User: The target is the ribosomal subunit interface protein from Chlorobium phaeobacteroides.

Target sequence: MIANRNNELNQYAEAIIRDLLDRFSERITRVEIHLSDENSDNKSGIDDKRCLIEVRLVSHQPIVSTHQAATIEQAIDGAAKIMVHTLDSTISRLDKYD

Starting binder: SGLLIYFAVYFMKDGKMVPILQFEFADDPEELKEEFEEAIEELKEEGFSEEQLEEAKEAFEKYLEKFKKEIEERKKRNQ

A model of the two together, with the target as the first chain:
């Protein structure tokens, strides 16, 4: 574990990831999160923060979500919400055919 | 404002979320490698298997390649 850094971005991302894992813990084996600043030259109203989340599942190919927003927190929130929606649908289908 | 790069990887182990990698504001690939080597030692102390350590190494190598490529692209844009 590299990040012994106790800062606001890490704490925010960990809370989102922990919530995601708690909801789908039986199926998830690994989560990756990537955050980038796409373009600082954009003018007003431009969403330049992008978050990508990749989730690896036990018996399904990986799922990826992305979202761009004006702030880092909004980008993370958006990508996480898309991921939760996709996981909810995908895992529900898998559970129906048990 | 600089370009902010953040990367994190979490494994589910024994019903618990375990952070494997967390990188923020990486400027130097050599420093990043040193941080990763320290993380691997911590994972060994926490009892991760050799297979899990290889998965963490694979994720890091993939990220390192992306990081090096981004640095090179920015150098071209700033020249």
């Amino acid at each position: 574990m590299i990040a012994n850094r106790n800062n606001e971005l890490n704490q925010y991302a960990e809370a989102i990831i922990r919530d995601l894992l708690d909801r789908f813990s039986e199926r998830i084996t690994r989560v990756e999160i990537h955050l980038s600043d796409e373009n600082s030259d954009n003018k007003s109203g431009i969403d330049d923060k992008r978050c990508l989340i990749e989730v690896r599942l036990v018996s399904h190919q990986p799922i990826v979500s992305t979202h761009q927003a004006a702030t880092i927190e909004q980008a993370i929130d958006g990508a996480a919400k898309i991921m939760v929606h996709t996981l909810d649908s995908t895992i529900s289908r898998l559970d129906k055919y048990d | 404002s600089g370009l902010l790069i953040y990367f994190a990887v979490y494994f589910m182990k024994d019903g618990k979320m375990v952070p494997i990698l967390q990188f923020e504001f990486a400027d130097d690939p050599e420093e990043l490698k040193e941080e990763f080597e320290e993380a691997i030692e911590e994972l060994k102390e926490e009892g991760f298997s050799e297979e899990q350590l290889e998965e963490a190494k694979e994720a890091f190598e993939k990220y390192l390649e992306k990081f090096k490529k981004e640095i090179e692209e920015r150098k071209k844009r700033n020249q």

Reply: All structures and outcomes here are computed predictions, unverified by measurement.

User: What is the net effect on binding of changing the starting binder by V9Y, P19N and F36Y?

Reply: A predicted net loss, so the start remains the baseline. On the binder's first strand, Tyr9 lies against target Arg30 and Glu32, as valine does. Position 19 only grazes the target either way, and position 36 has no lasting contact. The contacts don't explain the loss.

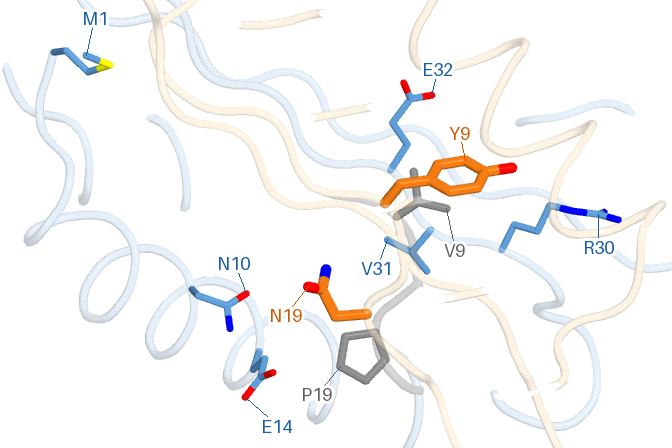
V9Y and P19N near target Asn10, Glu14, Arg30 and Glu32, with old side chains gray, new ones orange and target residues blue. These views use one predicted model apiece and draw its polar contacts as dashes; the text goes by what most predictions agree on, which may be fewer bonds.

User: True or false: I5V with M17I weakens binding.

Reply: False, predicted binding strengthens, and this mutant becomes the baseline. Binder Ile5 only brushes target Leu35, whereas Val5 forms a backbone hydrogen bond with it and rests against Leu35 and Ser36. On the second strand, binder Ile17 keeps methionine's contact with target Leu21 and adds the target's own Ile17. Better strand pairing and hydrophobic packing may both contribute.

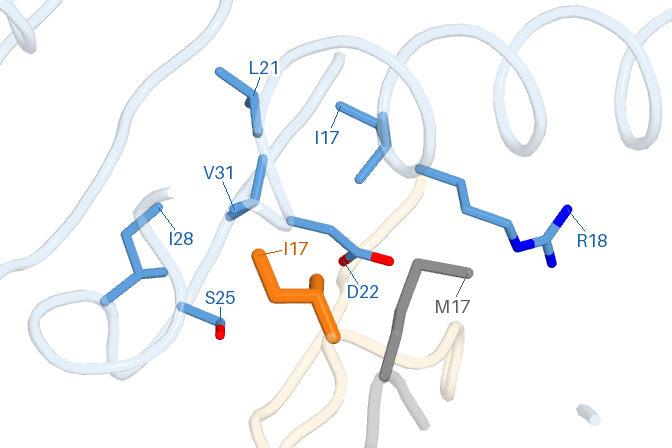
M17I near target Ile17, Leu21 and Val31.

User: Good or bad for binding: Y6M with A8L?

Reply: Very bad, by prediction. In the baseline, binder Tyr6 touches target Leu9 and Leu35 and hydrogen-bonds to Asn10, while binder Ala8 pairs with the backbone of target Ile33. The mutant cannot be placed reliably, so its contacts are unknown.

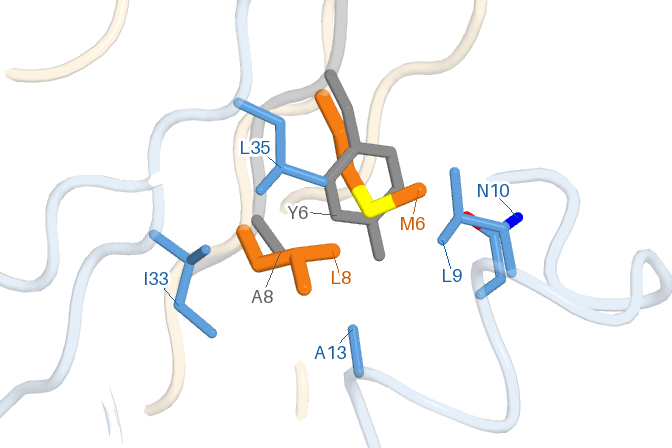
Y6M and A8L near target Leu9, Asn10, Ile33 and Leu35.

User: Does the A8L, E70K mutant still hold onto the target as well as the baseline?

Reply: No, it is predicted to hold far less well, with no dependable bound arrangement. Binder Glu70, on the second helix, has no stable target contact to lose. Crowding by Leu8 beside the paired strands is plausible, but that change is not isolated.

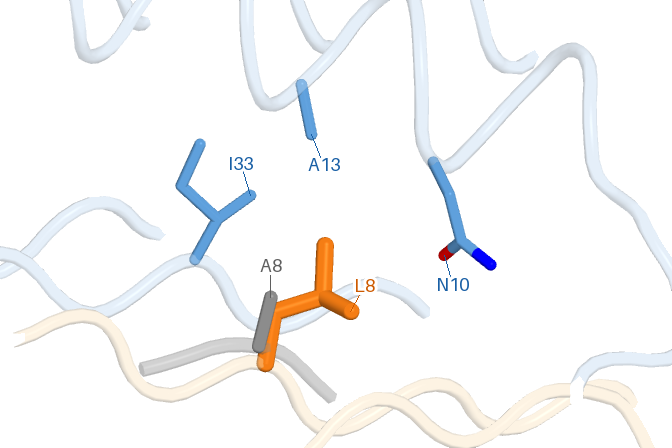
A8L near target Asn10, Ala13 and Ile33.

User: Is the G2N, M12I, P19Q mutant an improvement over the baseline?

Reply: No, it is a large predicted step backward. In the baseline, binder Gly2 skims the target, Met12 meets target Ser25, and Pro19 sits against target Met1 and Glu14. Losing proline's rigid ring could matter, but the mutant's placement is too uncertain to tell.

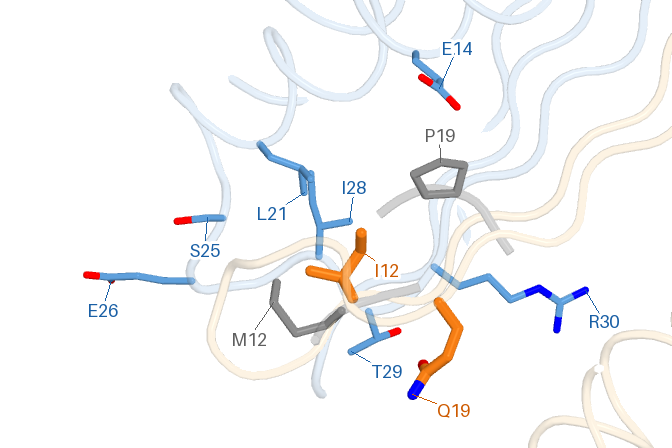
M12I and P19Q near target Glu14, Leu21, Ser25 and Thr29.

User: What is the net effect of Q22R with A59K?

Reply: A large loss in predicted binding, with no trustworthy complex. Binder Gln22 originally touches target Asn10 and pairs with the backbone of Ile2, while binder Ala59 grazes target Arg30 and Glu32. Both replacements add length and positive charge, which may fit poorly here.

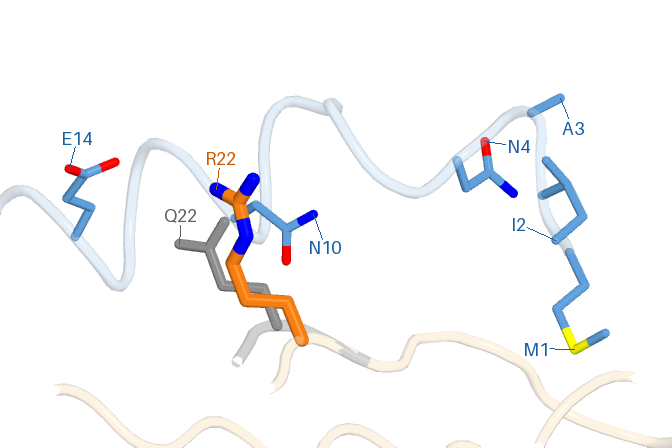
Q22R near target Ile2, Asn10 and Glu14.

User: True or false: F7Y with F23L makes a weaker binder.

Reply: True, it is predicted to be much weaker. Binder Phe7 leans on target His34, and binder Phe23 on target Ile2. The added hydroxyl or the smaller leucine might disturb that packing, but no reliable structure emerges to distinguish them.

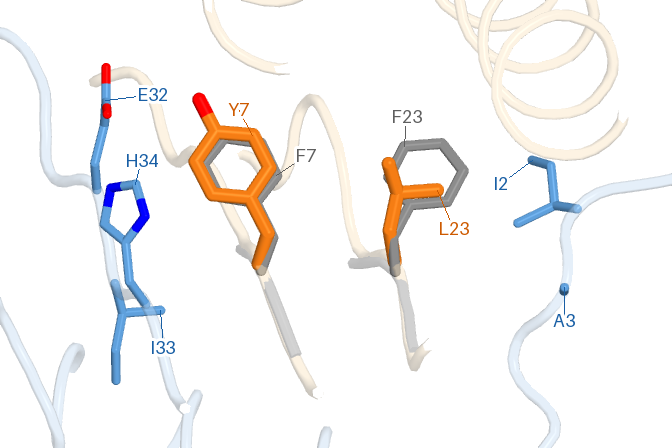
F7Y and F23L near target Ile2 and His34.

User: Good or bad for binding: Y10F, I17L and D27G?

Reply: Neither, by prediction, so the baseline stays. Binder Phe10 retains most of tyrosine's contacts, including target Glu14 and Ile17, suggesting the hydroxyl is dispensable. Binder Leu17 still covers target Ile17 and Leu21, adding Val31 and a hydrogen bond from its backbone to Arg18. Binder loop position 27 makes no lasting contact either way.

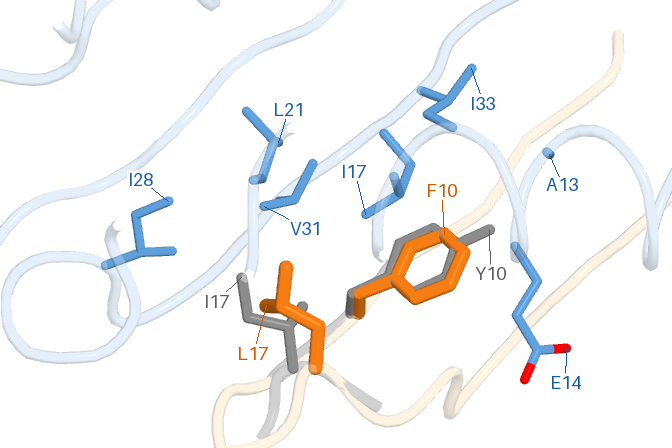
Y10F and I17L near target Glu14, Ile17, Leu21 and Val31.

User: Does the V5I, A39V, E55S mutant hold on as well as before?

Reply: Yes, about as well in the model, and it is not carried forward. Binder Ile5 keeps valine's backbone pairing and also reaches target Asp37, so that pairing does not require valine. Binder Val39 loses alanine's contact with target Ile2, while Ser55 hydrogen-bonds to target Arg30, which glutamate only brushes. These effects may cancel.

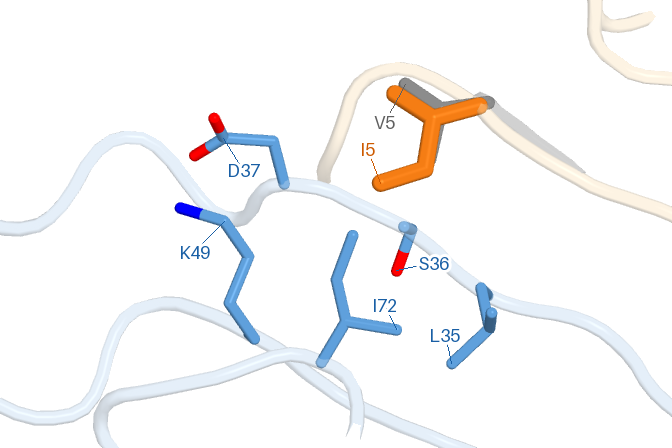
V5I near target Leu35, Ser36 and Asp37.

User: Is Y6F with E31G an improvement?

Reply: No, predicted binding falls sharply. Binder Phe6 keeps the backbone pairing and packing with target Leu35, but loses tyrosine's hydrogen bond to target Asn10. That hydroxyl may matter. Binder position 31 has no steady contact, though glycine could also destabilize its helix.

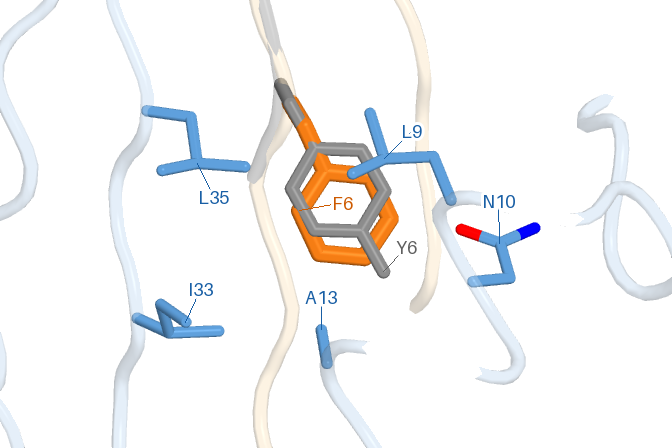
Y6F near target Leu9, Asn10, Ala13 and Leu35.

User: What is the net effect of Y6N with F11Y?

Reply: A large predicted loss, leaving the binder's position unresolved. Asparagine is polar but probably too short to replace binder Tyr6 across target Leu9, Asn10 and Leu35. Altering binder Phe11, which rests on target Arg30, may also contribute.

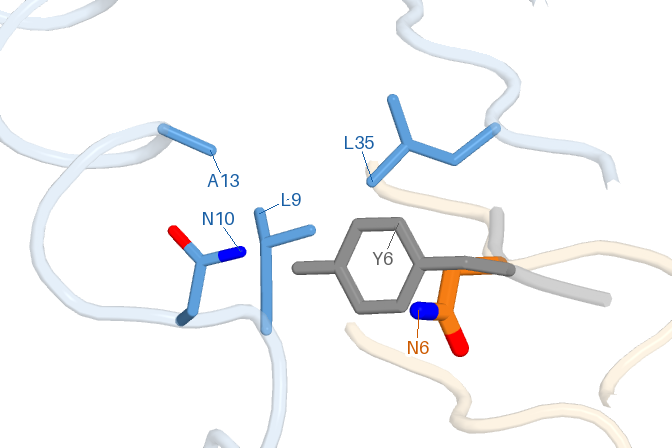
Y6N near target Leu9, Asn10 and Leu35.

User: True or false: F7T with M12I weakens binding.

Reply: False, modelled binding is stronger, making this the baseline. Binder Thr7 keeps phenylalanine's contact with target His34 and adds a hydrogen bond to it. Binder Ile12 trades target Ser25 for Leu21, Thr29, Arg30 and Val31, and pairs with the Thr29 backbone, although binder Tyr10 and Pro19 lose some packing. Both new residues are beta-branched, which may favor the strand. Evidently M12I alone need not cause the loss seen alongside G2N and P19Q.

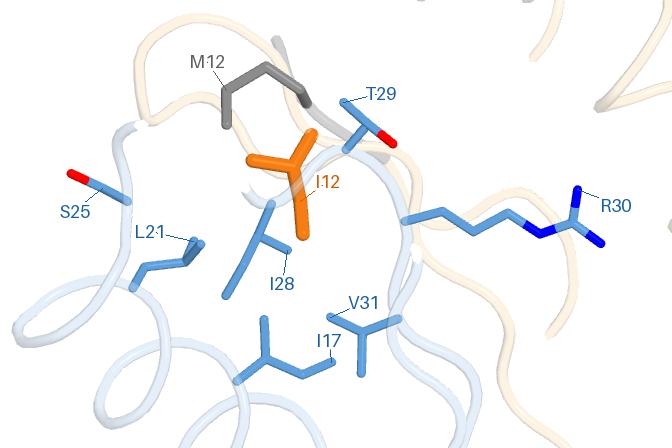
M12I near target Leu21, Thr29, Arg30 and Val31.

User: Good or bad for binding: A8L with V9I?

Reply: Very bad, the model predicts. Binder Leu8 keeps the backbone bond to target Ile33, and Ile9 adds target Arg30 to valine's Glu32 contact. However, the binder shifts, its Tyr6 loses the bond to target Asn10, and its Ile12 leaves target Arg30 and Val31. Leucine's bulk may force that movement.

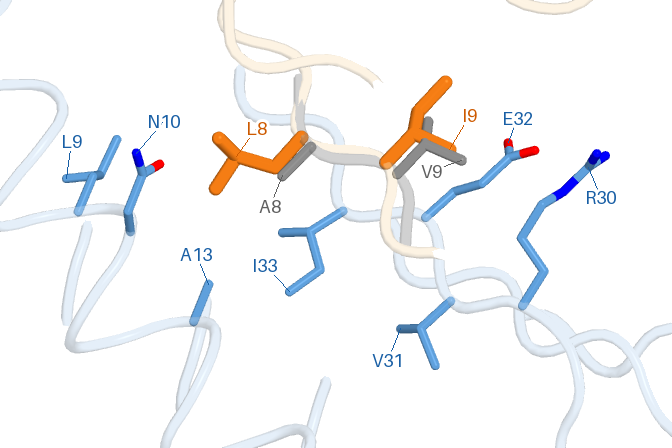
A8L and V9I near target Asn10, Arg30, Glu32 and Ile33.

User: Does the Y10I, I12R, E31R mutant still hold on as well?

Reply: No, its expected hold is far weaker, and no convincing complex appears. It removes the binder's Tyr10 ring from target Glu14 and Ile17, and puts a charge where binder Ile12 meets hydrophobic target Leu21 and Val31. Either could be costly. Binder Glu31 has only a glancing contact to lose.

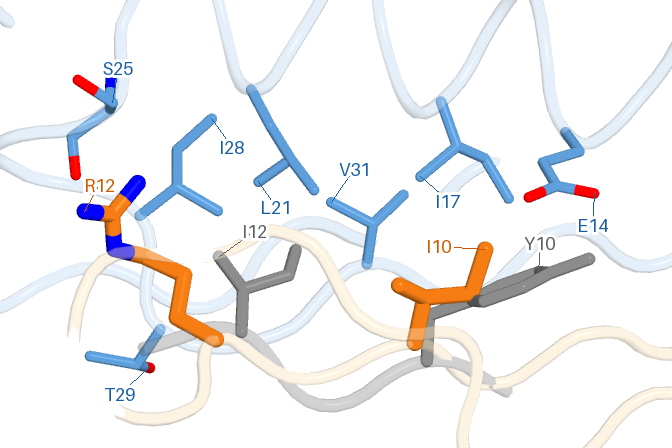
I12R and Y10I near target Glu14, Ile17, Leu21 and Val31.

User: Is the V9I, F11M, R74Y mutant an improvement?

Reply: Yes, a predicted improvement, and it becomes the baseline. Binder Ile9 spans target Arg30 as well as Glu32, and Met11 replaces phenylalanine against that arginine. Binder Tyr74 reaches target Ser40, where Arg74 has no stable contact. Binder Tyr10 regains target Val31 and Ile33, though Ile12 loses some packing and its backbone bond. No single change can be credited, but V9I now looks a less likely cause of the loss with A8L.

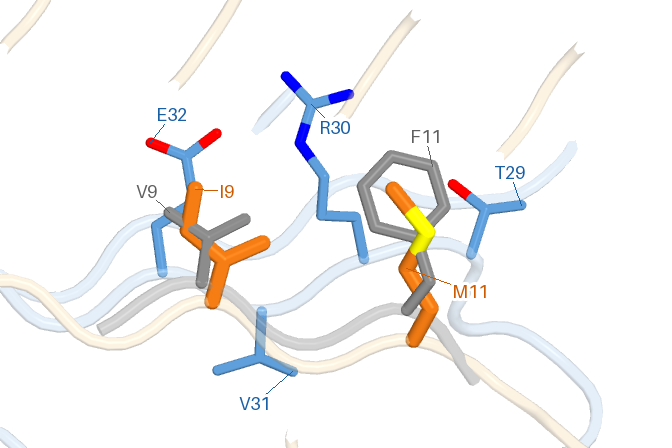
V9I and F11M near target Arg30 and Glu32.

User: What is the net effect of G2N with Y6M?

Reply: A net loss in predicted binding. Binder Asn2 settles against target Glu38, which glycine only skims. Binder Met6 holds target Leu35 but gives up Leu9 and the Asn10 hydrogen bond, again suggesting that tyrosine's reach and hydroxyl matter. Binder Phe23 and Tyr74 also lose contacts.

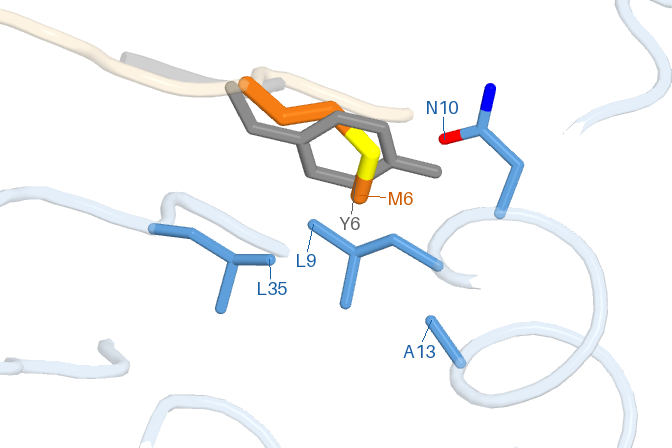
Y6M near target Leu9, Asn10 and Leu35.

User: True or false: A8L with K62R weakens binding.

Reply: True, it is predicted to weaken. Unlike lysine, binder Arg62 forms a salt bridge with target Glu32, but it also approaches the like-charged Arg30. Binder Leu8 keeps its backbone bond, while packing against target Leu35, Ile2 and Ser40 is lost elsewhere. Crowding or charge repulsion could be responsible.

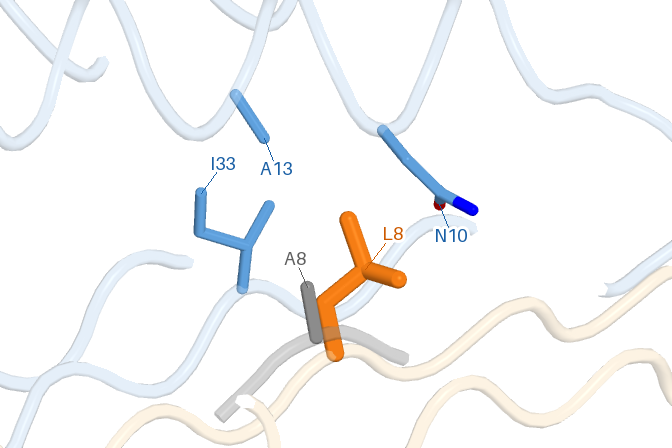
A8L near target Asn10, Ala13 and Ile33.

User: Which design is best overall?

Reply: The one carrying I5V, F7T, V9I, F11M, M12I, M17I and R74Y. It is predicted to bind far better than the start, with a confidently modelled interface.

Its sequence is: SGLLVYTAIYMIKDGKIVPILQFEFADDPEELKEEFEEAIEELKEEGFSEEQLEEAKEAFEKYLEKFKKEIEEYKKRNQ

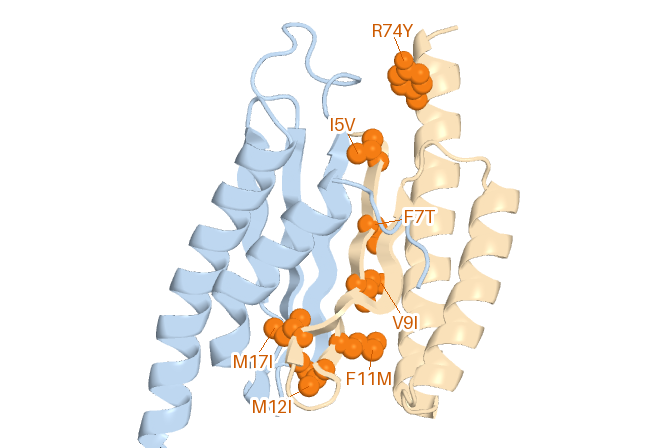
The whole final complex, with the target pale blue, the binder pale orange and side chains that differ from the start as orange spheres.

User: What does this target want from a binder?

Reply: The predictions favor a strand whose backbone pairs through binder positions 3, 5, 6, 8 and 10 with target Asp37, Leu35, Ile33 and Val31. Along it, they favor tyrosine at 6 to reach target Asn10, threonine at 7 for His34, a small alanine at 8, and an aromatic ring at 10 against the target helix. Nonpolar side chains suit binder positions 9 and 11 beside target Arg30, position 12 near Ile28 and Thr29, and position 17 against Ile17 and Leu21.

They disfavor replacing binder Tyr6, placing bulky leucine at 8, or combining a lost ring at 10 with a charge at 12. Because every mutant combines changes, each single-position preference remains an inference.